Student: The target is a STAS/SEC14 domain-containing protein from Thiodiazotropha: MKYEESVDDSRGIIFVKTTGPLLRDELGPAAAATRAKAKELNYVLLFDFSESDNYLSLVDAVNWFKDYYDPVDTSLKHIRSAHLVGEQTEDFFQFVETAWLNRGGYVKVFRDEQSALEWLLGKP

The starting minibinder is: MSEEEERIIRRIKRFKSDIKELQELLKENPDDPELKEELQLLLKFAKRKAEEYERKLKEIRKKQ

A model of the two together, with the target as the first chain:
Amino acid sequence: MKYEESVDDSRGIIFVKTTGPLLRDELGPAAAATRAKAKELNYVLLFDFSESDNYLSLVDAVNWFKDYYDPVDTSLKHIRSAHLVGEQTEDFFQFVETAWLNRGGYVKVFRDEQSALEWLLGKP
Amino acid sequence: MSEEEERIIRRIKRFKSDIKELQELLKENPDDPELKEELQLLLKFAKRKAEEYERKLKEIRKKQ
């Protein structure tokens, strides 16, 4: 798995692009660290999984929230996170979107980058 | 065997594995009602997806 992170301070966005197989032991800690950085900076997030293949199970997603999600941390309700998906990752991240919504999180799945950016930056 | 057929077979296997693992988690965590509700929703989702991809596979094999 390749995990490329960049920060756009002018717009307040952290971009992540992954390529190759999404693996629990690599993606889990990396995504948690990036989300912690976004919380510290009060930036929004775009995770681009569109060129990856999903090797994560639904149980991996449940365990990720158990390990990294703090239900008393209200900042997560204000930080928008967009997940850009492709054919290989869509089903898994549709579930992840539902799991975040059940926790009051601000996460949405998108199929094109422009729509994700418009949502992240507060466009209607 | 086509790449599309191989992808569908992998998705079926993945969701069937999810069903098994979710059922094990439900057995191991009887005293957490929020987790139980989420696991039941996940189980319903995984079963629906497995059935969806099984139907797609049958259509592809029927047409060769």
């Amino acid at each position: 798995m390749k995990y490329e992170e960049s920060v756009d301070d002018s717009r307040g966005i952290i971009f992540v692009k992954t390529t190759g197989p999404l693996l629990r032991d690599e993606l889990g800690p990396a995504a948690a660290a990036t989300r912690a950085k976004a919380k510290e900076l009060n930036y929004v997030l775009l995770f681009d999984f569109s060129e990856s293949d999903n090797y994560l199970s639904l149980v991996d997603a449940v365990n990720w929230f158990k390990d990294y999600y703090d239900p008393v941390d209200t900042s997560l309700k204000h930080i928008r996170s967009a997940h850009l998906v492709g054919e290989q990752t869509e089903d898994f991240f549709q579930f992840v979107e539902t799991a975040w919504l059940n926790r009051g999180g601000y996460v949405k799945v998108f199929r094109d980058e422009q729509s994700a950016l418009e949502w992240l930056l507060g466009k209607p | 065997m086509s790449e599309e057929e191989e992808r569908i077979i992998r998705r079926i296997k993945r969701f069937k594995s999810d069903i098994k693992e979710l059922q094990e988690l439900l057995k191991e965590n009887p005293d957490d009602p929020e987790l139980k509700e989420e696991l039941q929703l996940l189980l319903k989702f995984a079963k629906r997806k497995a059935e969806e991809y099984e139907r797609k596979l049958k259509e592809i094999r029927k047409k060769q």

How does it sit?

Tutor: Every structure and outcome here is computed, not measured. On the binder's first helix, Arg10, Arg11 and Arg14 meet target loops at Asp53, Glu87 and Asn54, while Asp18 hydrogen-bonds to the backbone of target Leu58. The second helix lies against target Val62, Asp91, Phe95 and Arg103.

Student: Taking this binder as the parent, what does R11Y/L42M/A46Y do?

Tutor: Arg11 bonds to the backbone of target Glu87, Leu42 rests on target Phe95, and Ala46 grazes target Leu58. The variant is a poorer predicted binder, with no reliable pose. Crowding or a lost hydrogen bond could be responsible.

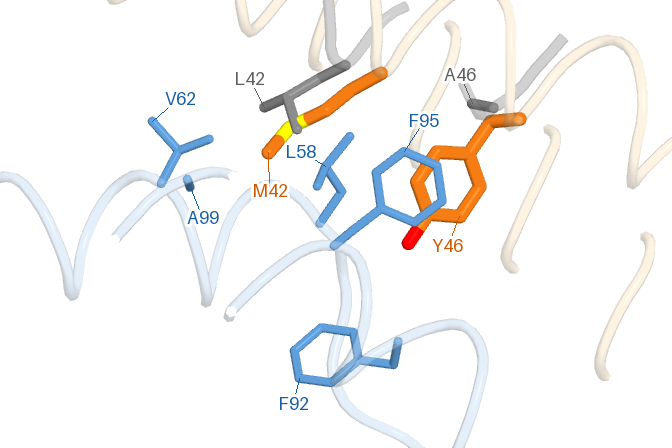
L42M/A46Y near target Leu58 and Phe95, with old side chains gray, new ones orange and target residues blue. Each close-up shows one of several predicted models, with close polar atoms joined by dashes; only those that persist from model to model count as bonds in the text.

Student: And E28A/L35Y?

Tutor: Glu28 has no lasting target contact, and Leu35 just reaches target Val62. Predicted binding is essentially unchanged. Tyr35 lies against target Val62 and Lys66, apparently for little net return, so the parent stays.

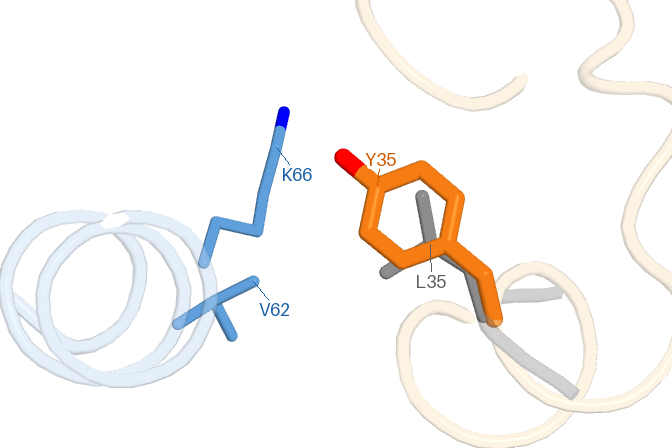
L35Y beside target Val62 and Lys66.

Student: What about R14K?

Tutor: Arg14 hydrogen-bonds to the backbone of target Asn54. The modelled interaction stays about level, and the mutation is not kept. Lysine only brushes target Asn54 and Leu56, though retaining the positive charge may compensate.

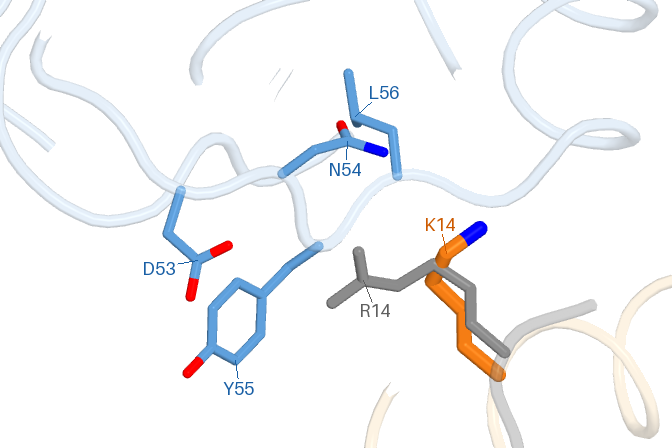
R14K beside target Asn54 and Leu56.

Student: And R14K/L25E/L35Y?

Tutor: Arg14 bonds to target Asn54, Leu25 rests on target Val59, and Leu35 grazes target Val62. This variant is predicted to bind far more tightly and becomes the parent. Lys14 now hydrogen-bonds to the backbone of target Leu56, and Tyr35 to target Asn63, while Glu25 has no steady partner. Binder Glu21 gains a bond to target Ser57 but nears the like-charged target Asp60. The mutations may together favor a better seating; Glu25's own share is not isolated.

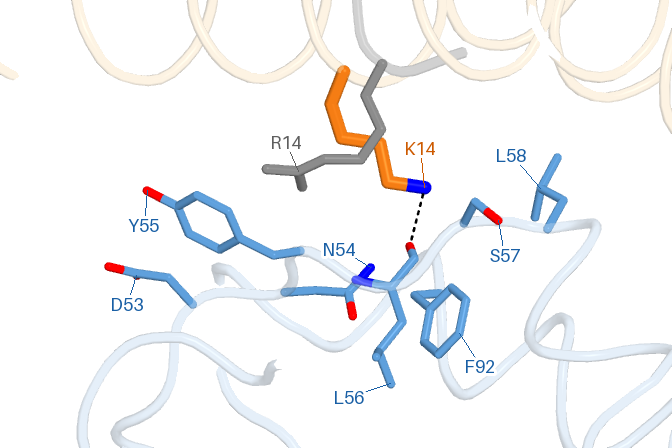
R14K among target Asn54, Leu56 and Leu58.

Student: What happens with E38Y?

Tutor: Glu38 forms a salt bridge with target Arg103. The mutation is predicted to destabilize the complex greatly, and no dependable pose emerges. A bulky, neutral ring probably cannot replace that charge pairing.

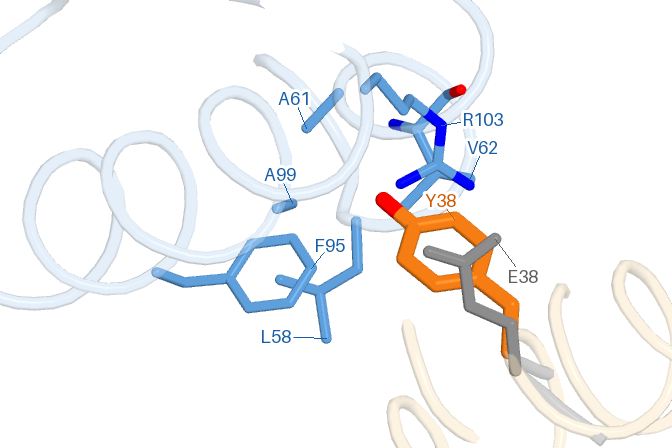
E38Y laid onto the parent's pose, near target Val62, Phe95 and Arg103.

Student: How does Y35H fare?

Tutor: Tyr35 hydrogen-bonds to target Asn63. With histidine, the modelled interaction gets weaker. It only skims target Val62, Asn63 and Arg103, perhaps being too short to make the bond. New packing of binder Leu22 on target Leu58 and binder Glu25 on target Val59 seems not to compensate.

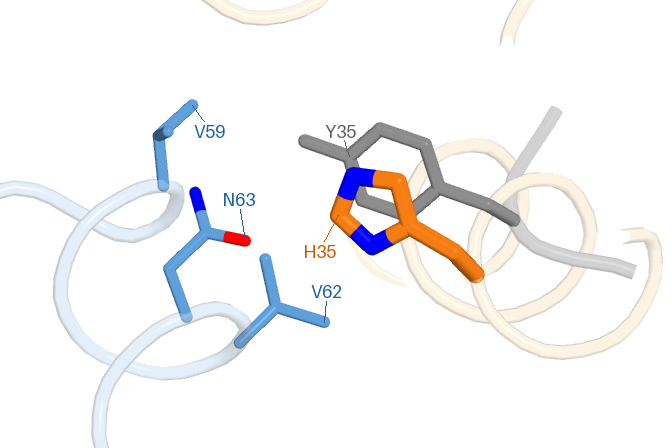
Y35H beside target Val59, Val62 and Asn63.

Student: And K14G?

Tutor: Lys14 bonds to the backbone of target Leu56. The variant is predicted to bind more weakly. Glycine makes no lasting contact and the pose shifts: binder Arg7 and Arg11 pair with target Asp53, while binder Glu21 leaves target Ser57. Lysine may hold the helix in register, and glycine also tends to loosen helices.

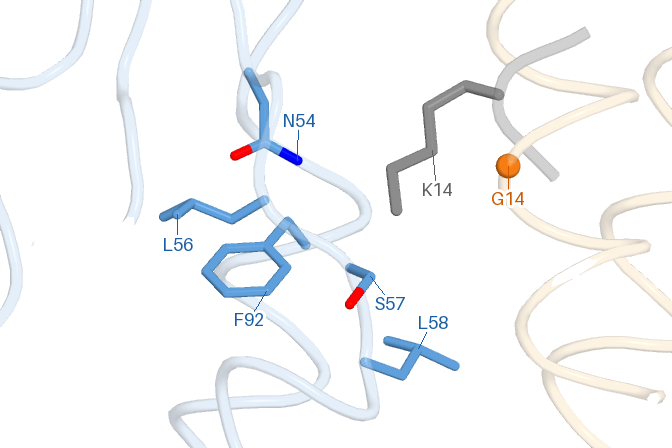
K14G near target Asn54, Leu56 and Ser57.

Student: What about Y35V?

Tutor: The parent's Tyr35 again has its bond to target Asn63. This mutation is expected to hurt. Valine finds no steady partner, although binder Glu25 settles against target Val59. As with histidine, insufficient reach is a plausible cause.

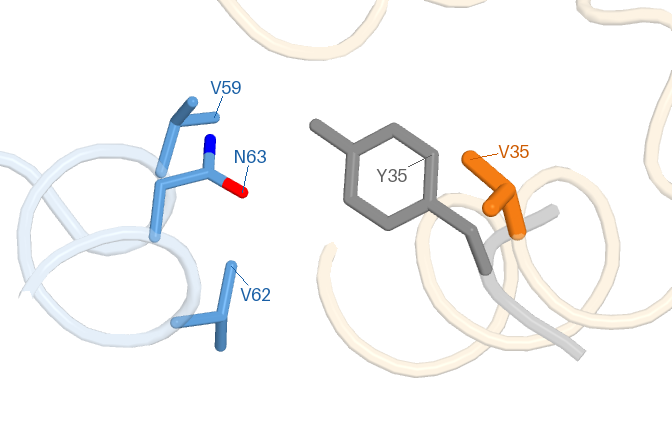
Y35V beside target Val59, Val62 and Asn63.

Student: And Q23Y?

Tutor: Gln23, on the first helix, makes no persistent target contact. The variant is a better predicted binder and becomes the parent. Tyr23 makes none either, so the contacts do not explain the gain.

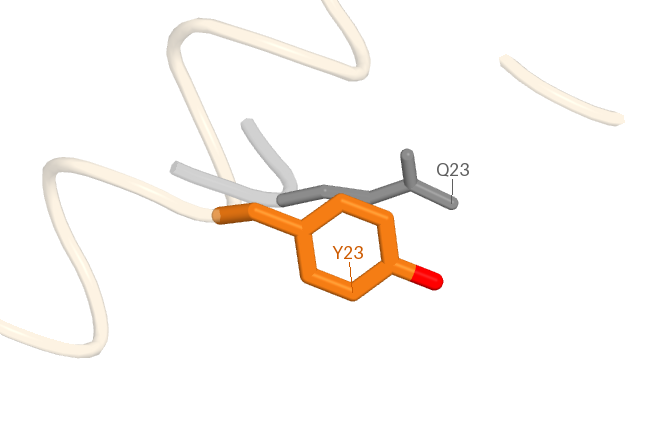
Q23Y, with no target residue close enough to draw.

Student: What does K14A/E38H do?

Tutor: Lys14 bonds to target Leu56, while Glu38 touches target Val62 and pairs with target Arg103. The modelled interaction gets much weaker, leaving no trustworthy pose. Losing two polar anchors is the likely cause, consistent with the single mutations at these positions, though their shares cannot be separated.

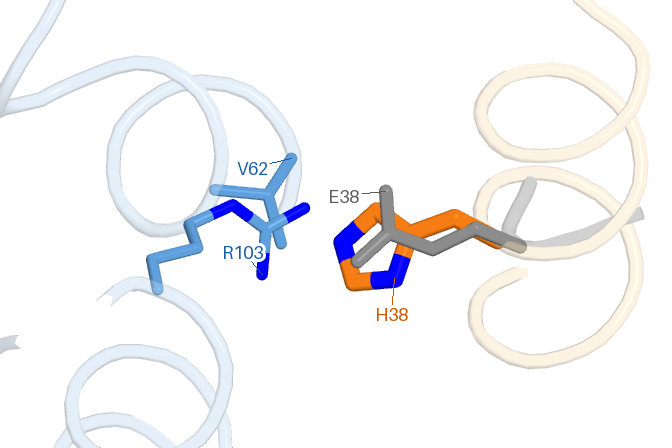
E38H laid onto the parent's pose, beside target Val62 and Arg103.

Student: And R7K/D32G?

Tutor: Arg7 leans on target Gln88, and Asp32, in the binder's loop, has no regular target partner. The pair is expected to hurt greatly. Lys7 forms a salt bridge with target Glu87 and binder Tyr35 meets target Val62, but binder Arg10 loses its bridge to target Asp53. That exchange hardly explains so large a drop; glycine might make the loop too flexible.

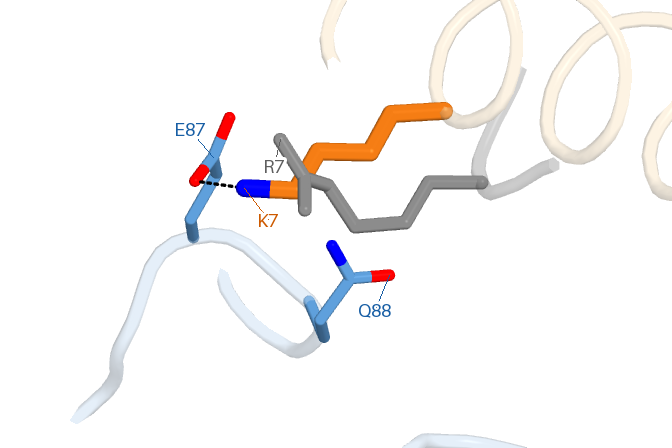
R7K beside target Glu87 and Gln88.

Student: How about E21M/L42T?

Tutor: Glu21 bonds to target Ser57, touches target Val59 and sits near target Asp60. Leu42 lies against target Val62 and Phe95. Together the mutations are predicted to stabilize the complex, and both are kept. Met21 rests on Ser57, while Thr42 adds target Leu58 to leucine's partners. Binder Phe15 and Tyr35 gain packing, though binder Arg7 leaves target Gln88 and binder Arg10 leaves target Asp53. Relief of charge repulsion and a snugger fit could both contribute.

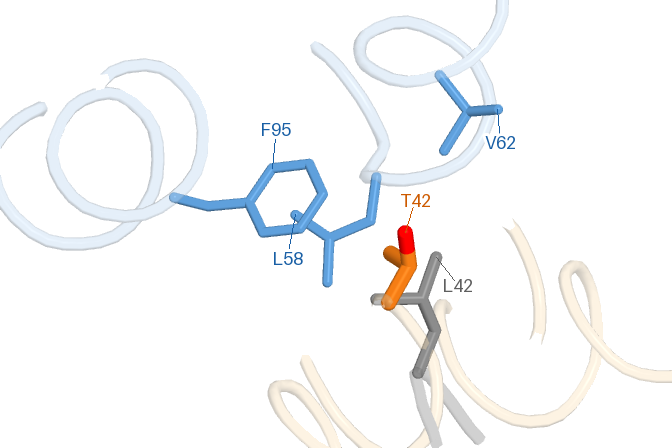
L42T among target Leu58, Val62 and Phe95.

Student: And L22K?

Tutor: Leu22 sits against target Val59. The variant is a far poorer predicted binder. Lysine still touches Val59, and binder Phe45 gains target Gln94, but binder Asp18 loses its bond to the target Leu58 backbone and binder Thr42 leaves target Val62. A charge beside this nonpolar patch probably unsettles the neighboring contacts.

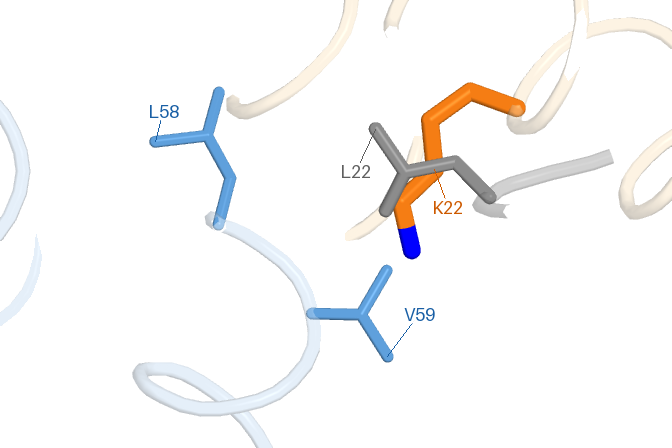
L22K beside target Leu58 and Val59.

Student: What about R7E/R11E/K14M?

Tutor: Both arginines form salt bridges with target Glu87 in this parent, and Lys14 bonds to target Leu56. The variant is predicted to bind much more weakly. Glu7 merely grazes target Gln88, Met14 brushes target Asn54, and Glu11 sits near the like-charged target Asp91. Putting acids against an acidic surface likely costs something, as may losing lysine's hydrogen bond.

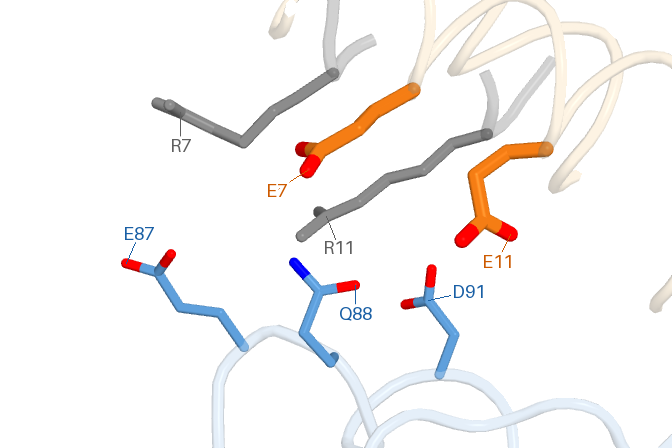
R7E/R11E near target Glu87, Gln88 and Asp91.

Student: And F45Y?

Tutor: Phe45 contacts target Leu58 and Phe95. The mutation is expected to help, and it joins the parent. Tyr45 keeps Phe95, and binder Arg11 gains salt bridges with target Glu90 and Asp91, while binder Met21 and Lys49 lose some packing. The hydroxyl has no evident target partner, so the benefit may be indirect.

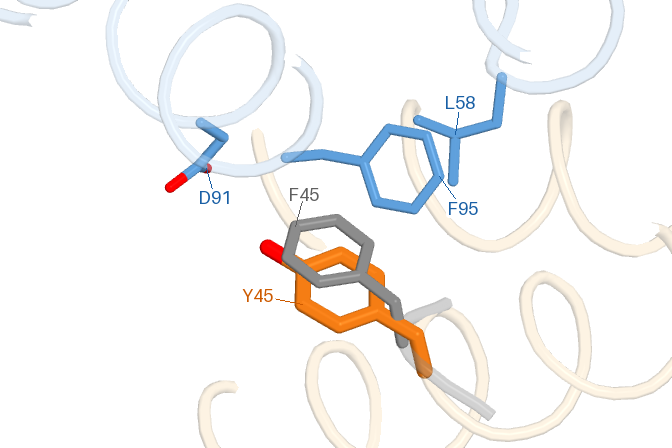
F45Y among target Leu58, Asp91 and Phe95.

Student: What does M21E/K27A/R48N do?

Tutor: Met21 now only skims target Ser57 and Val59, and neither Lys27 nor Arg48 holds a target contact. The modelled interaction gets weaker. Glu21 regains its bond to Ser57 and packing on Val59, while Ala27 and Asn48 remain unengaged. The contacts do not account for the loss, and no single mutation can be blamed.

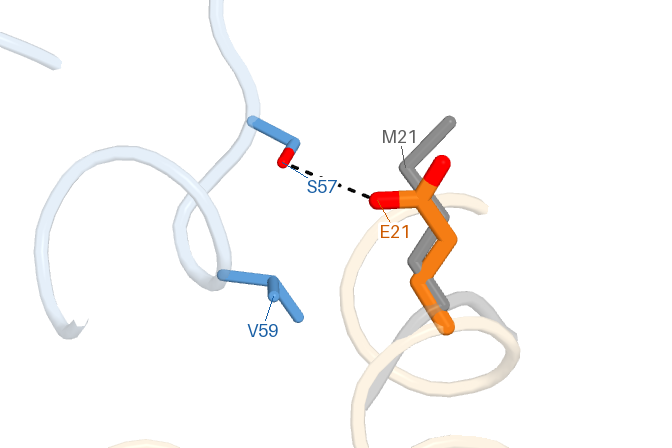
M21E beside target Ser57 and Val59.

Student: Which design comes out best?

Tutor: The one carrying R14K/E21M/Q23Y/L25E/L35Y/L42T/F45Y, a far better predicted binder than the start, with a confidently modelled interface: MSEEEERIIRRIKKFKSDIKMLYEELKENPDDPEYKEELQLTLKYAKRKAEEYERKLKEIRKKQ

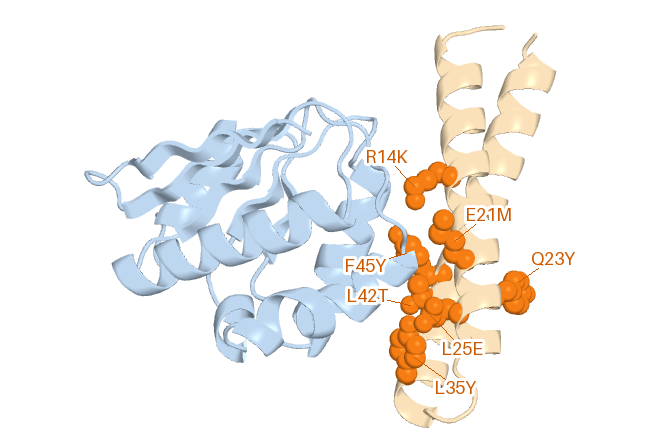
The final complex, with the target pale blue, the binder pale orange and side chains that differ from the start as orange spheres.

Student: So what does this target want from a binder?

Tutor: The predictions favor a mostly nonpolar center, with binder Phe15, Leu22, Thr42 and Tyr45 covering target Leu58, Val59, Val62 and Phe95. Polar anchors surround it. Binder Lys14 and Asp18 bond to the target backbone at Leu56 and Leu58, binder tyrosines 35 and 53 reach target Asn63 and Asp91, and binder Glu38 pairs with target Arg103. Binder arginines at 7 and 11 suit the acidic target patch of Glu87, Glu90 and Asp91. Binder Tyr23 is favored too, without a contact to explain it.

The predictions argue against lysine at binder position 22, glycine at 14, shortening Tyr35 and giving up the acid at 38. Acids at 7 and 11 and glycine in the loop also look risky, though that evidence comes only from combined mutations.